Interviewer: The target is ribosome hibernation promoting factor from Bacteria. What is its sequence, and which nanobody does the work start from?

Designer: Both chains are numbered sequentially from their first residue.
Target: MVQSRVVNLNITFRNTESTEAIKTYAQEKISNCLKKYIHHDVEVYLVLLIEKNRHIADISFHVDGADFTCKEESENLYASIDKLVSALGNQMRKHKEKLTSHHAQR
Starting nanobody: QVQLVESGGGVVQAGGSLRLSCAASGSISRFYAMAWYRQAPGNVRRLVAAIRLVDGKPNYEDSVRGRFTISRDNAENTVSLQMNSLKPEDTAIYYCNVLYHNPDDNPFKLSWGQGTQVTVSS

The predicted pose of the binder on its target:
Amino acid sequence: MVQSRVVNLNITFRNTESTEAIKTYAQEKISNCLKKYIHHDVEVYLVLLIEKNRHIADISFHVDGADFTCKEESENLYASIDKLVSALGNQMRKHKEKLTSHHAQR
Amino acid sequence: QVQLVESGGGVVQAGGSLRLSCAASGSISRFYAMAWYRQAPGNVRRLVAAIRLVDGKPNYEDSVRGRFTISRDNAENTVSLQMNSLKPEDTAIYYCNVLYHNPDDNPFKLSWGQGTQVTVSS
């Protein structure tokens, strides 16, 4: 019933095959994280990459006057997405604190 | 080095049209997606429209859907934004960005143009 209309997540797979399971996992985890901080449309780019034994999740987007980039790796793509969401949440919280502290948009 | 060249901004009466253009260039960069954002006075930069370069799939912010059309040129890494039925609230600086990757194993990055002013008079 819940749908996220504020995040358009674009997922690219490199050196690995896409599956609906990992697309759904990434969509749910990233949307749930970002909806706490973002209340307007955002184009979000996620790259999921495997190089040898490195499983990499790399996210990029722009919101509220800032570019956000975050890259995490682990022993599998699901774990890398989990680490990415945690790190991204920290970045988003710190950015929100800066905006409310500075009132720089005047 | 990734460079963006924006053009097409100007002053127009409400109900009019403008076409913005943005070309991305870089010697060895691979370009994945391009988008237009806008910044109205006193506000932060907001998405207007985006397009995936691999398949041309567009996405639009709700207030411009049906009025604006983003399209890619088959000549690589160039996008246009056709803006029809312009309203005074569309007045803003319009910025193009690009998602790119260099083969030197750098992460994916966003790069921005300098912006072009669009002013819609009532």
Every structure and every binding effect discussed here is computed, not measured, and would need experiments to confirm it.

Interviewer: Take N59→Y first, in the second CDR, one of the nanobody's variable loops. Which is predicted to bind the target more tightly, this design or the starting one?

Designer: The starting one, by a wide predicted margin, so it remains the running best. Its N59 rests against the target's N8 and hydrogen-bonds to the target's E43. With Y59, the prediction gives no placement reliable enough to read contacts from. A likely reason is size: tyrosine is much bulkier than asparagine, and this spot seems to suit a compact polar side chain.

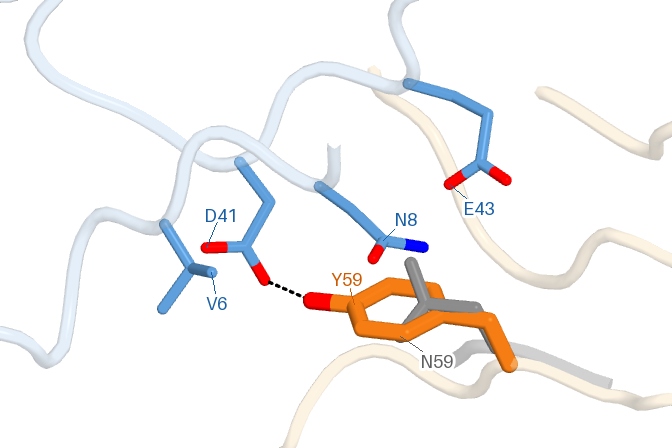
Close-up of N59→Y, with the old side chain in gray, the new one in orange and the target's V6, N8, D41 and E43 in blue. These views use one predicted model apiece and draw its polar contacts as dashes; the description keeps to bonds found in a majority of the models.

Interviewer: Next is L110→S, in the third CDR. Following that substitution, how does the binder compare with the running best in its predicted binding?

Designer: It is predicted to bind worse, so L110 stays. That leucine sits against the target's Y45, F61 and D67. S110 keeps only a slight contact with D67, although the binder's neighboring F108 picks up packing against the target's S60. Serine is small and polar, so it probably cannot replace the nonpolar surface leucine offers to the two aromatic residues.

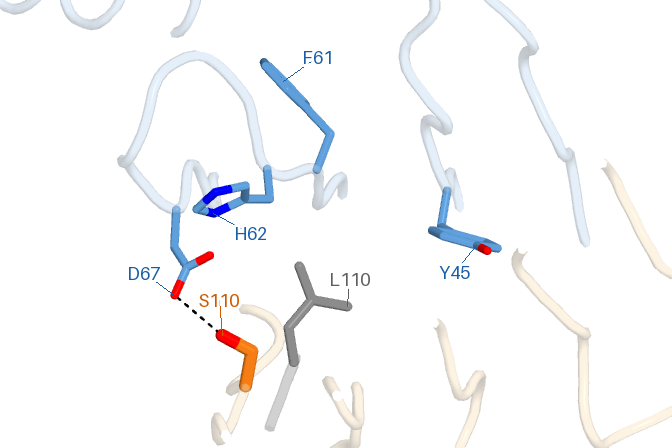
Close-up of L110→S beside the target's Y45, F61, H62 and D67.

Interviewer: If D105→G goes into the third CDR, is the complex predicted to be more or less stable?

Designer: Less stable, so D105 is kept. The contacts don't really explain why. D105 has no lasting contact with the target, G105 only grazes the target's K71, and the binder's N59 even gains packing against the target's E43. One possibility is that glycine, the most flexible residue, leaves the loop less well ordered.

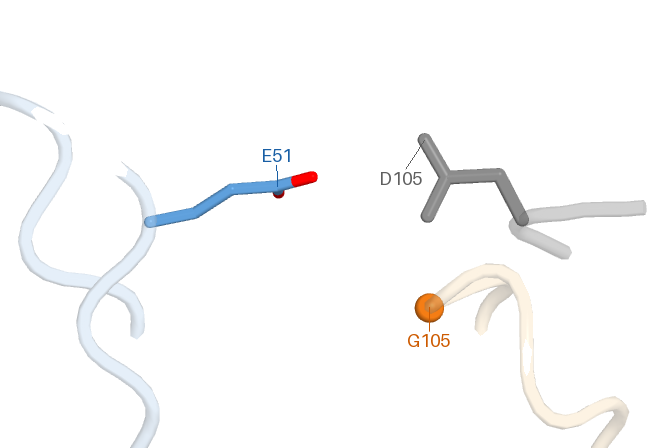
Close-up of D105→G, with the target's E51 drawn.

Interviewer: Now three substitutions together: Y32→D in the first CDR, plus L99→P and F108→N in the third. Which is predicted to bind more tightly, this design or the running best?

Designer: The running best, by a large predicted margin, and none of the three is carried forward. In it, Y32 has no steady contact, L99 lies against the target's Y45, and F108 covers the target's R14 and V47 while its backbone hydrogen-bonds to S60. The new design has no dependable predicted placement, so its contacts can't be read. Losing the large aromatic side chain at 108 may contribute, but the three changes can't be separated.

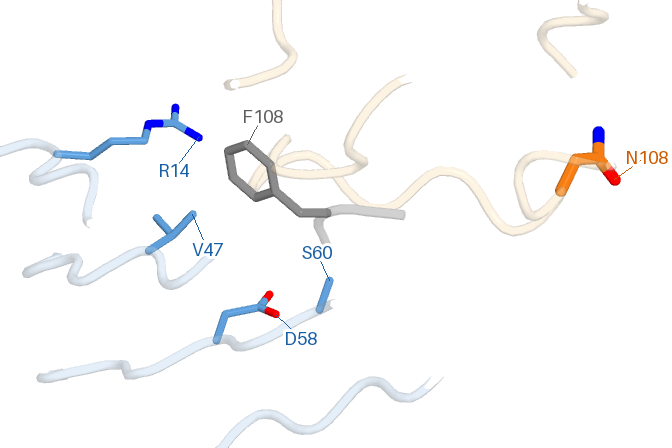
The F108→N substitution laid onto the earlier design's pose, near the target's R14, V47, D58 and S60.

Interviewer: Another set of three: Y32→F in the first CDR, N59→H in the second and L110→N in the third. How does that binder compare in predicted binding?

Designer: Much worse, according to the prediction, so the running best is unchanged. Y32 makes no steady contact there, N59 holds the target's N8 and E43, and L110 packs against Y45, F61 and D67. No trustworthy placement comes out for the new trio. Polar asparagine is a poor stand-in for leucine beside aromatic residues, which may be part of the cause, but no single substitution can be blamed.

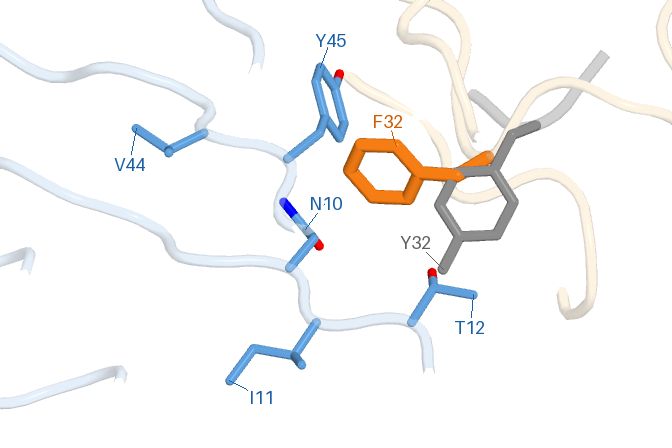
The Y32→F substitution laid onto the earlier design's pose, near the target's N10, I11, T12, V44 and Y45.

Interviewer: What about Y32→E alone? Would the complex be more or less stable?

Designer: Much less stable, by prediction, and Y32 stays. The contact list doesn't explain so large an effect, because Y32 has no steady contact to lose and E32 has no reliable placement. The target's basic R14 is nearby, so an acid might look attractive on charge alone. Perhaps what matters more is giving up a large, mostly nonpolar side chain for a charged one.

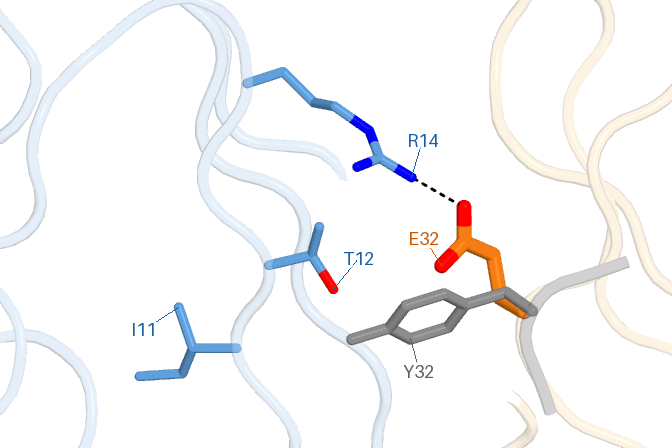
Close-up of Y32→E, with the target's I11, T12 and R14 drawn.

Interviewer: Then F108→I, in the third CDR. Which is predicted to bind more tightly, this design or the running best?

Designer: The running best, so F108 is retained. I108 still covers the target's V47 and adds D58 and S60, but it gives up R14, and its backbone hydrogen bond moves from S60 to D58. Elsewhere, the binder's Y32 now meets V47 and N59 packs against E43, while the binder's R30 comes near the target's R14, which has the same charge. Isoleucine is smaller than phenylalanine and has no aromatic ring, which may be why the new contacts don't make up the difference.

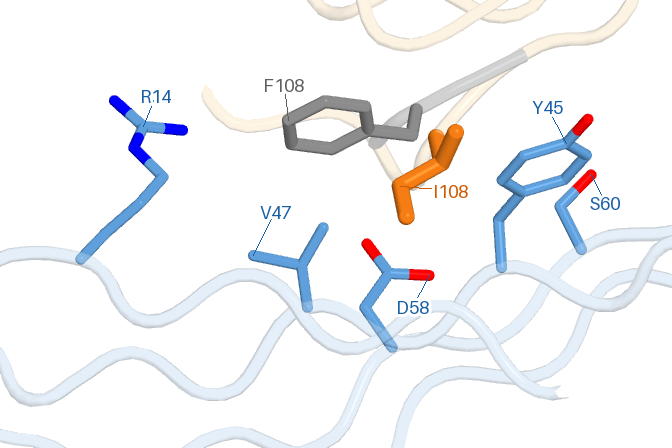
Close-up of F108→I beside the target's R14, Y45, V47, D58 and S60.

Interviewer: Right next door is P107→R. How does the binder compare with the running best after that substitution?

Designer: It is predicted to bind better, so R107 is carried forward and this design becomes the running best. P107 only brushes the target's D58, whereas R107 lies along the target's K71. Those two side chains are both positive, so charge attraction between them can't be the reason. More plausibly, the longer arginine simply offers more surface for contact.

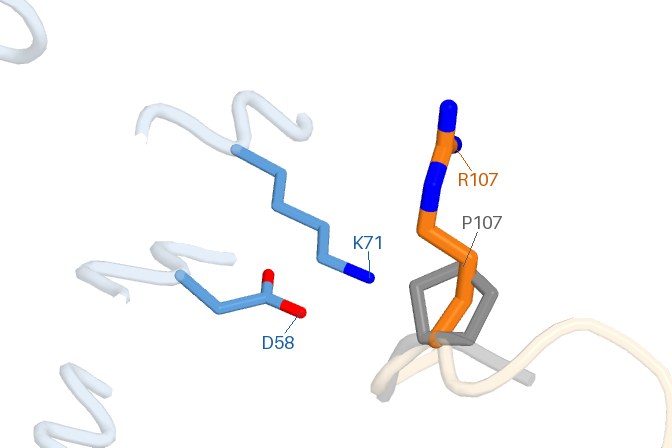
Close-up of P107→R beside the target's D58 and K71.

Interviewer: With R107 in place, N106→L comes next. More or less stable?

Designer: Less stable, by prediction, so N106 stays. It hydrogen-bonds to the target's E51, and its backbone bonds to the target's K71. L106 shows neither bond, only faint contact with E51, R54, D58 and K71. The binder's F108 also loses R14, and L110 loses Y45. Leucine's side chain can't hydrogen-bond, and here it seems to find little nonpolar contact in return.

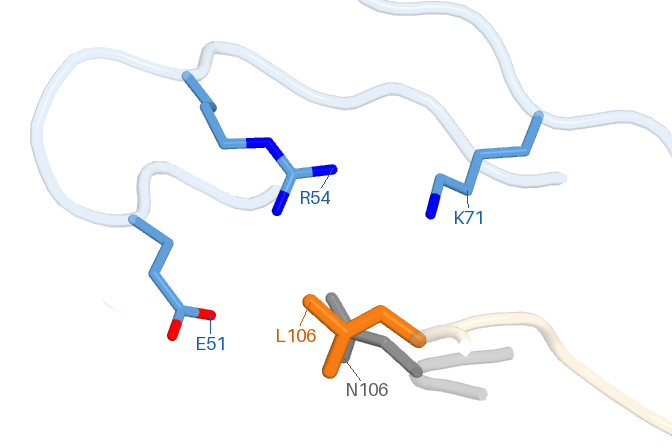
Close-up of N106→L beside the target's E51, R54 and K71.

Interviewer: Position 105 again, this time D105→R. Which design is predicted to bind more tightly?

Designer: Neither; the two look equivalent, and the running best keeps D105. Both side chains just graze the target's K71. Reversing the charge has no clear predicted effect, probably because this residue has so little to do with the target.

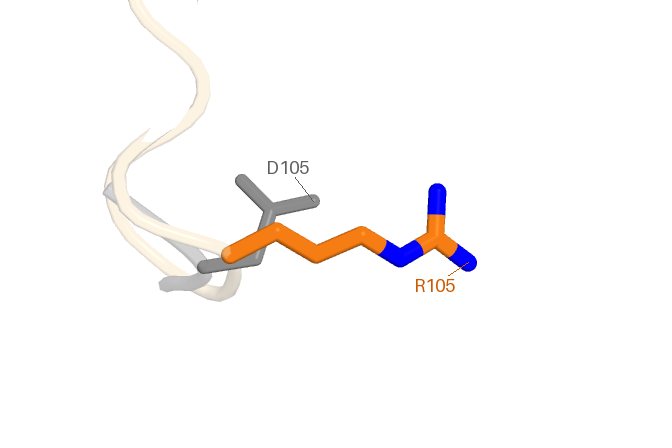
Close-up of D105→R, where no target residue is close enough to be drawn.

Interviewer: And L110→T, also in the third CDR? How does its predicted binding compare?

Designer: It is far worse, so L110 remains. In the running best, L110 packs against the target's Y45 and F61. T110 comes with no placement firm enough to describe. Threonine is smaller and more polar than leucine, so it probably covers those aromatic residues poorly.

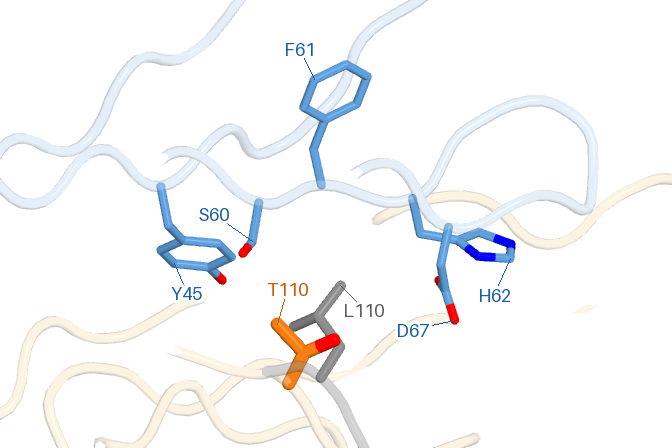
Close-up of L110→T beside the target's Y45, S60, F61, H62 and D67.

Interviewer: Next, A50→K plus R52→H in the second CDR, with H101→D in the third. More or less stable?

Designer: Much less stable, by prediction, and all three are dropped. A50 sits against the target's E43, R52 skims N10, and H101 lightly touches R14. Both K50 near E43 and D101 near R14 would pair opposite charges on paper, yet the design has no convincing predicted placement. Lysine is far larger than alanine, so crowding at position 50 is one possibility, though the three effects can't be told apart.

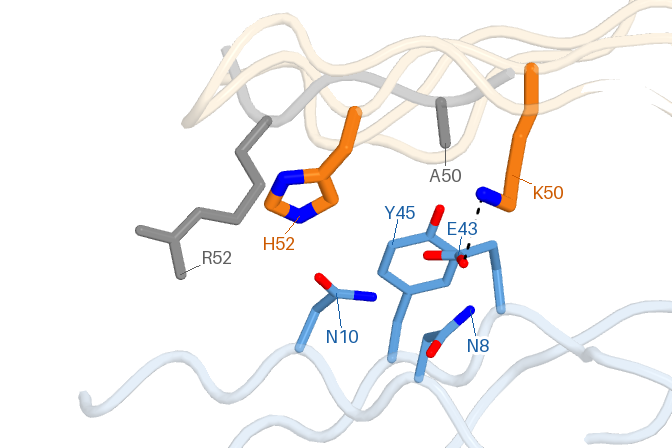
Close-up of A50→K and R52→H beside the target's N8, N10, E43 and Y45.

Interviewer: Then three in the third CDR: L99→P plus H101→Y plus N106→L. Is this design or the running best predicted to bind more tightly?

Designer: The running best, so none of the three is kept. The contacts don't explain it, since many look sound. P99 stays against the target's Y45, and Y101 packs on V47 where H101 only touched R14. L106 loses the hydrogen bond to E51 but packs on L49 and keeps its backbone bond to K71. The binder's F108 gains Y45, L46 and S60 and loses R14. More contacts, then, don't guarantee a better prediction.

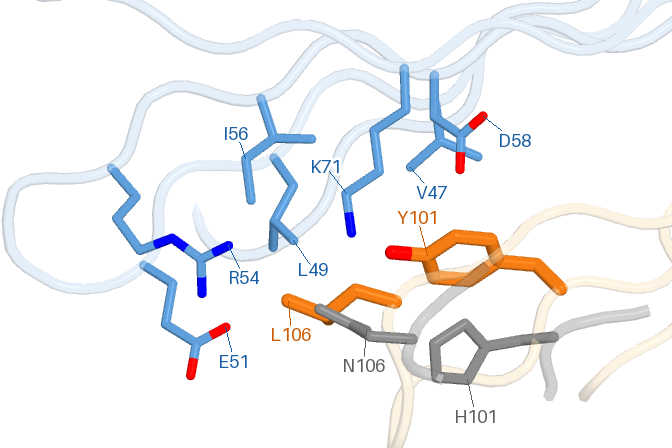
Close-up of N106→L and H101→Y beside the target's V47, L49, E51, R54, I56, D58 and K71.

Interviewer: A50→D plus N59→D in the second CDR, with R107→Y in the third. How does this binder compare?

Designer: It is predicted to bind far worse, so A50, N59 and R107 all stay. A50 packs against the target's E43, N59 hydrogen-bonds to that same residue, and R107 lies along K71. No reliable placement emerges for the replacements. Two new acids close to an acidic target residue would be expected to repel it, although the loss of R107 could matter as well.

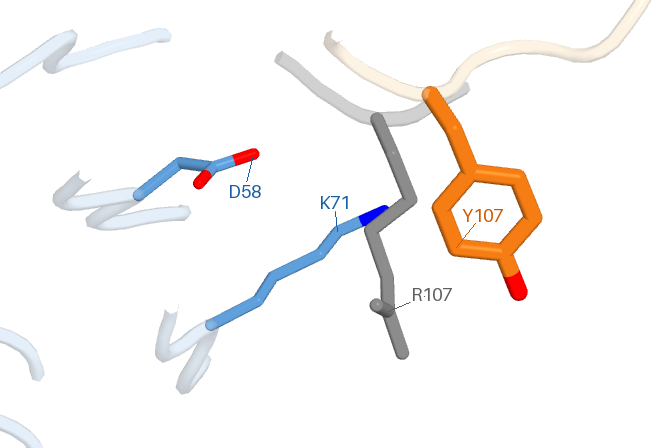
The R107→Y substitution laid onto the earlier design's pose, near the target's D58 and K71.

Interviewer: Now Y32→L in the first CDR, plus L99→P and N106→L in the third. More or less stable?

Designer: More stable, by prediction. All three are carried forward alongside R107, and this is the new running best. L32 packs on the target's T12, which Y32 only brushed along with R14. P99 keeps Y45. L106 trades its hydrogen bond to E51 for packing on L49 and E51, and its backbone still bonds to K71. The binder's H101 gains V47 and a hydrogen bond to D58, and N59 packs on E43, while F108 loses R14 and L110 loses Y45. Better nonpolar packing may help, but credit belongs to the group. L99→P and N106→L also appear in the weaker set with H101→Y, so L32, the retained H101 or both could make the difference.

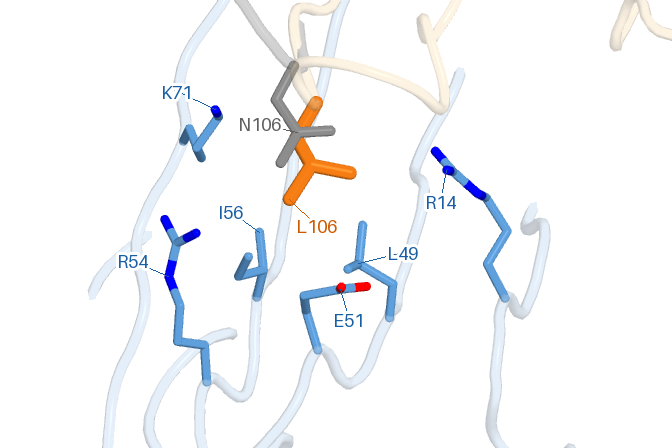
Close-up of N106→L beside the target's R14, L49, E51, R54, I56 and K71.

Interviewer: From there, N59→S in the second CDR plus H101→R and L110→W in the third. Which is predicted to bind more tightly?

Designer: The running best, by a wide margin, so N59, H101 and L110 stay. N59 bonds to and packs on the target's E43. H101 hydrogen-bonds to R14 and D58, and L110 covers S60, F61, H62 and D67. The new design has no placement solid enough to compare. Tryptophan is much bulkier than leucine and may not fit the same space, but the other two changes could be equally responsible.

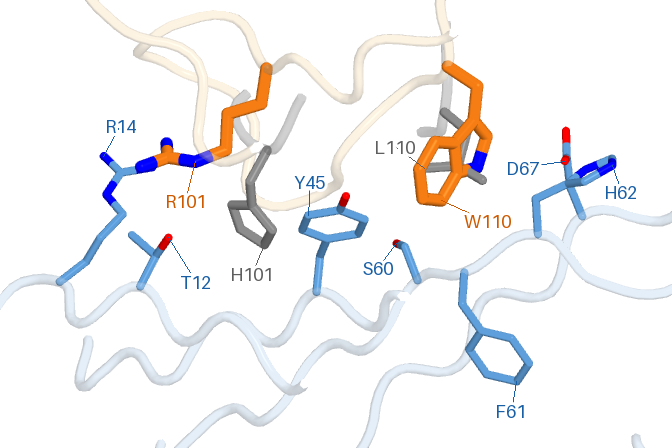
Close-up of L110→W and H101→R beside the target's T12, R14, Y45, S60, F61, H62 and D67.

Interviewer: L32→Q in the first CDR, plus N102→D and P103→I in the third. How does the predicted binding compare?

Designer: It is worse, so the running best stands with L32. Q32 still packs on the target's T12 and adds a hydrogen bond to it. D102 loses the light touch N102 had on R14, I103 touches R14 as faintly as P103 did, and the binder's F108 gains L46. These contacts don't account for the drop. Polar glutamine may suit the spot less well than leucine, but the test is a combined one.

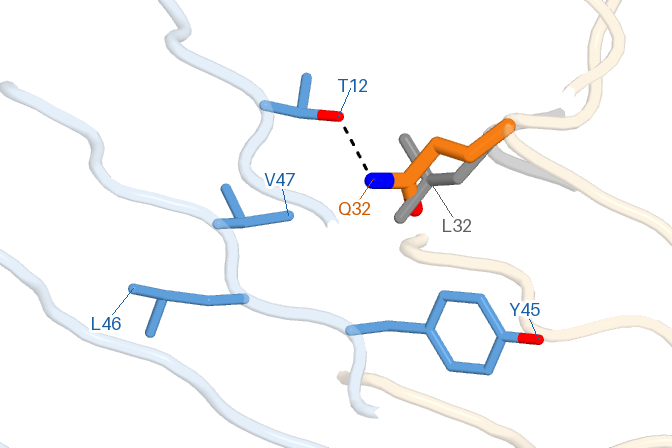
Close-up of L32→Q beside the target's T12, Y45, L46 and V47.

Interviewer: N59→R in the second CDR, plus H101→M and L110→Y in the third. More or less stable?

Designer: Much less stable, by prediction, and none is adopted. R59 does form a salt bridge with the target's E43 and packs on N8. M101 keeps V47 but loses the hydrogen bonds to R14 and D58, and Y110 gains Y45 but gives up D67. Nearby, L106 loses E51 and its backbone bond to K71, and F108 loses D58. Methionine can't replace histidine's hydrogen bonds, which may be part of it, and one new salt bridge evidently doesn't compensate in the prediction.

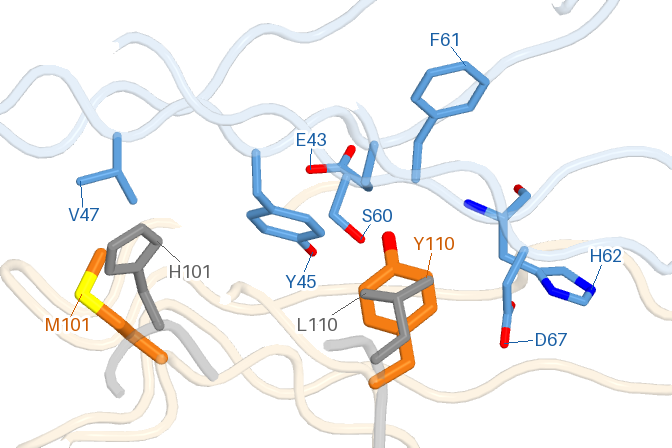
Close-up of L110→Y and H101→M beside the target's E43, Y45, V47, S60, F61, H62 and D67.

Interviewer: So which design stands at the end?

Designer: The one carrying Y32→L, L99→P, N106→L and P107→R. It is predicted to bind far better than the starting nanobody, with moderate confidence in its modelled interface.
Final nanobody: QVQLVESGGGVVQAGGSLRLSCAASGSISRFLAMAWYRQAPGNVRRLVAAIRLVDGKPNYEDSVRGRFTISRDNAENTVSLQMNSLKPEDTAIYYCNVPYHNPDDLRFKLSWGQGTQVTVSS

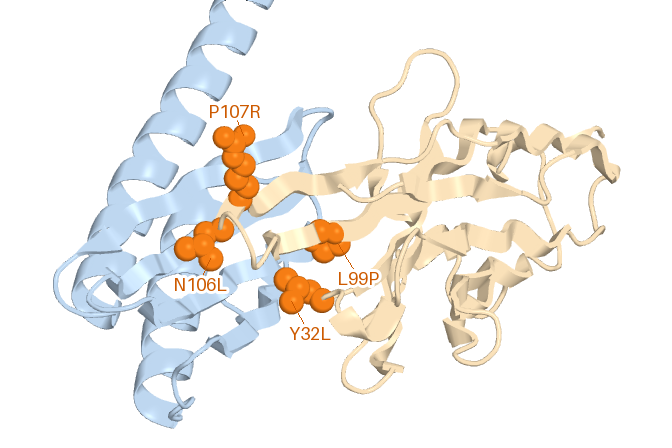
The whole final complex, with the target in pale blue, the binder in pale orange and the side chains that differ from the start as orange spheres.

Interviewer: What does this target want from a binder?

Designer: The predictions favor a nonpolar center with selective polar contacts around it. At 110, leucine suits the target's F61 and its neighbors. Serine and threonine each fare worse alone, while asparagine, tryptophan and tyrosine appear only in failing groups. At 108, they favor phenylalanine over isoleucine, across V47, D58 and S60.

At 59, asparagine is the safest choice for meeting E43. Tyrosine fails alone, and histidine, aspartate, serine and arginine all sit in groups that fare much worse. Position 50 seems to want something small like alanine, though lysine and aspartate were tried only in groups. Histidine at 101 reaches R14 and D58, and every set that replaces it is predicted to be weaker.

At 32, avoid glutamate. Leucine looks promising against T12, but its benefit isn't isolated. Arginine at 107 helps by itself. Leucine at 106 depends on context: worse alone, yet part of the best group. Proline at 99 is compatible with that group and keeps Y45. At 105, arginine is neutral and glycine is unfavorable.

The framework contributes too: V44 against D64 and G65, R46 with H40, and W112 with H62 and D67. Those residues were never varied, so keeping them is a cautious choice, not a tested lesson. Above all, don't judge a substitution by one attractive charge pair or by the number of contacts it gains.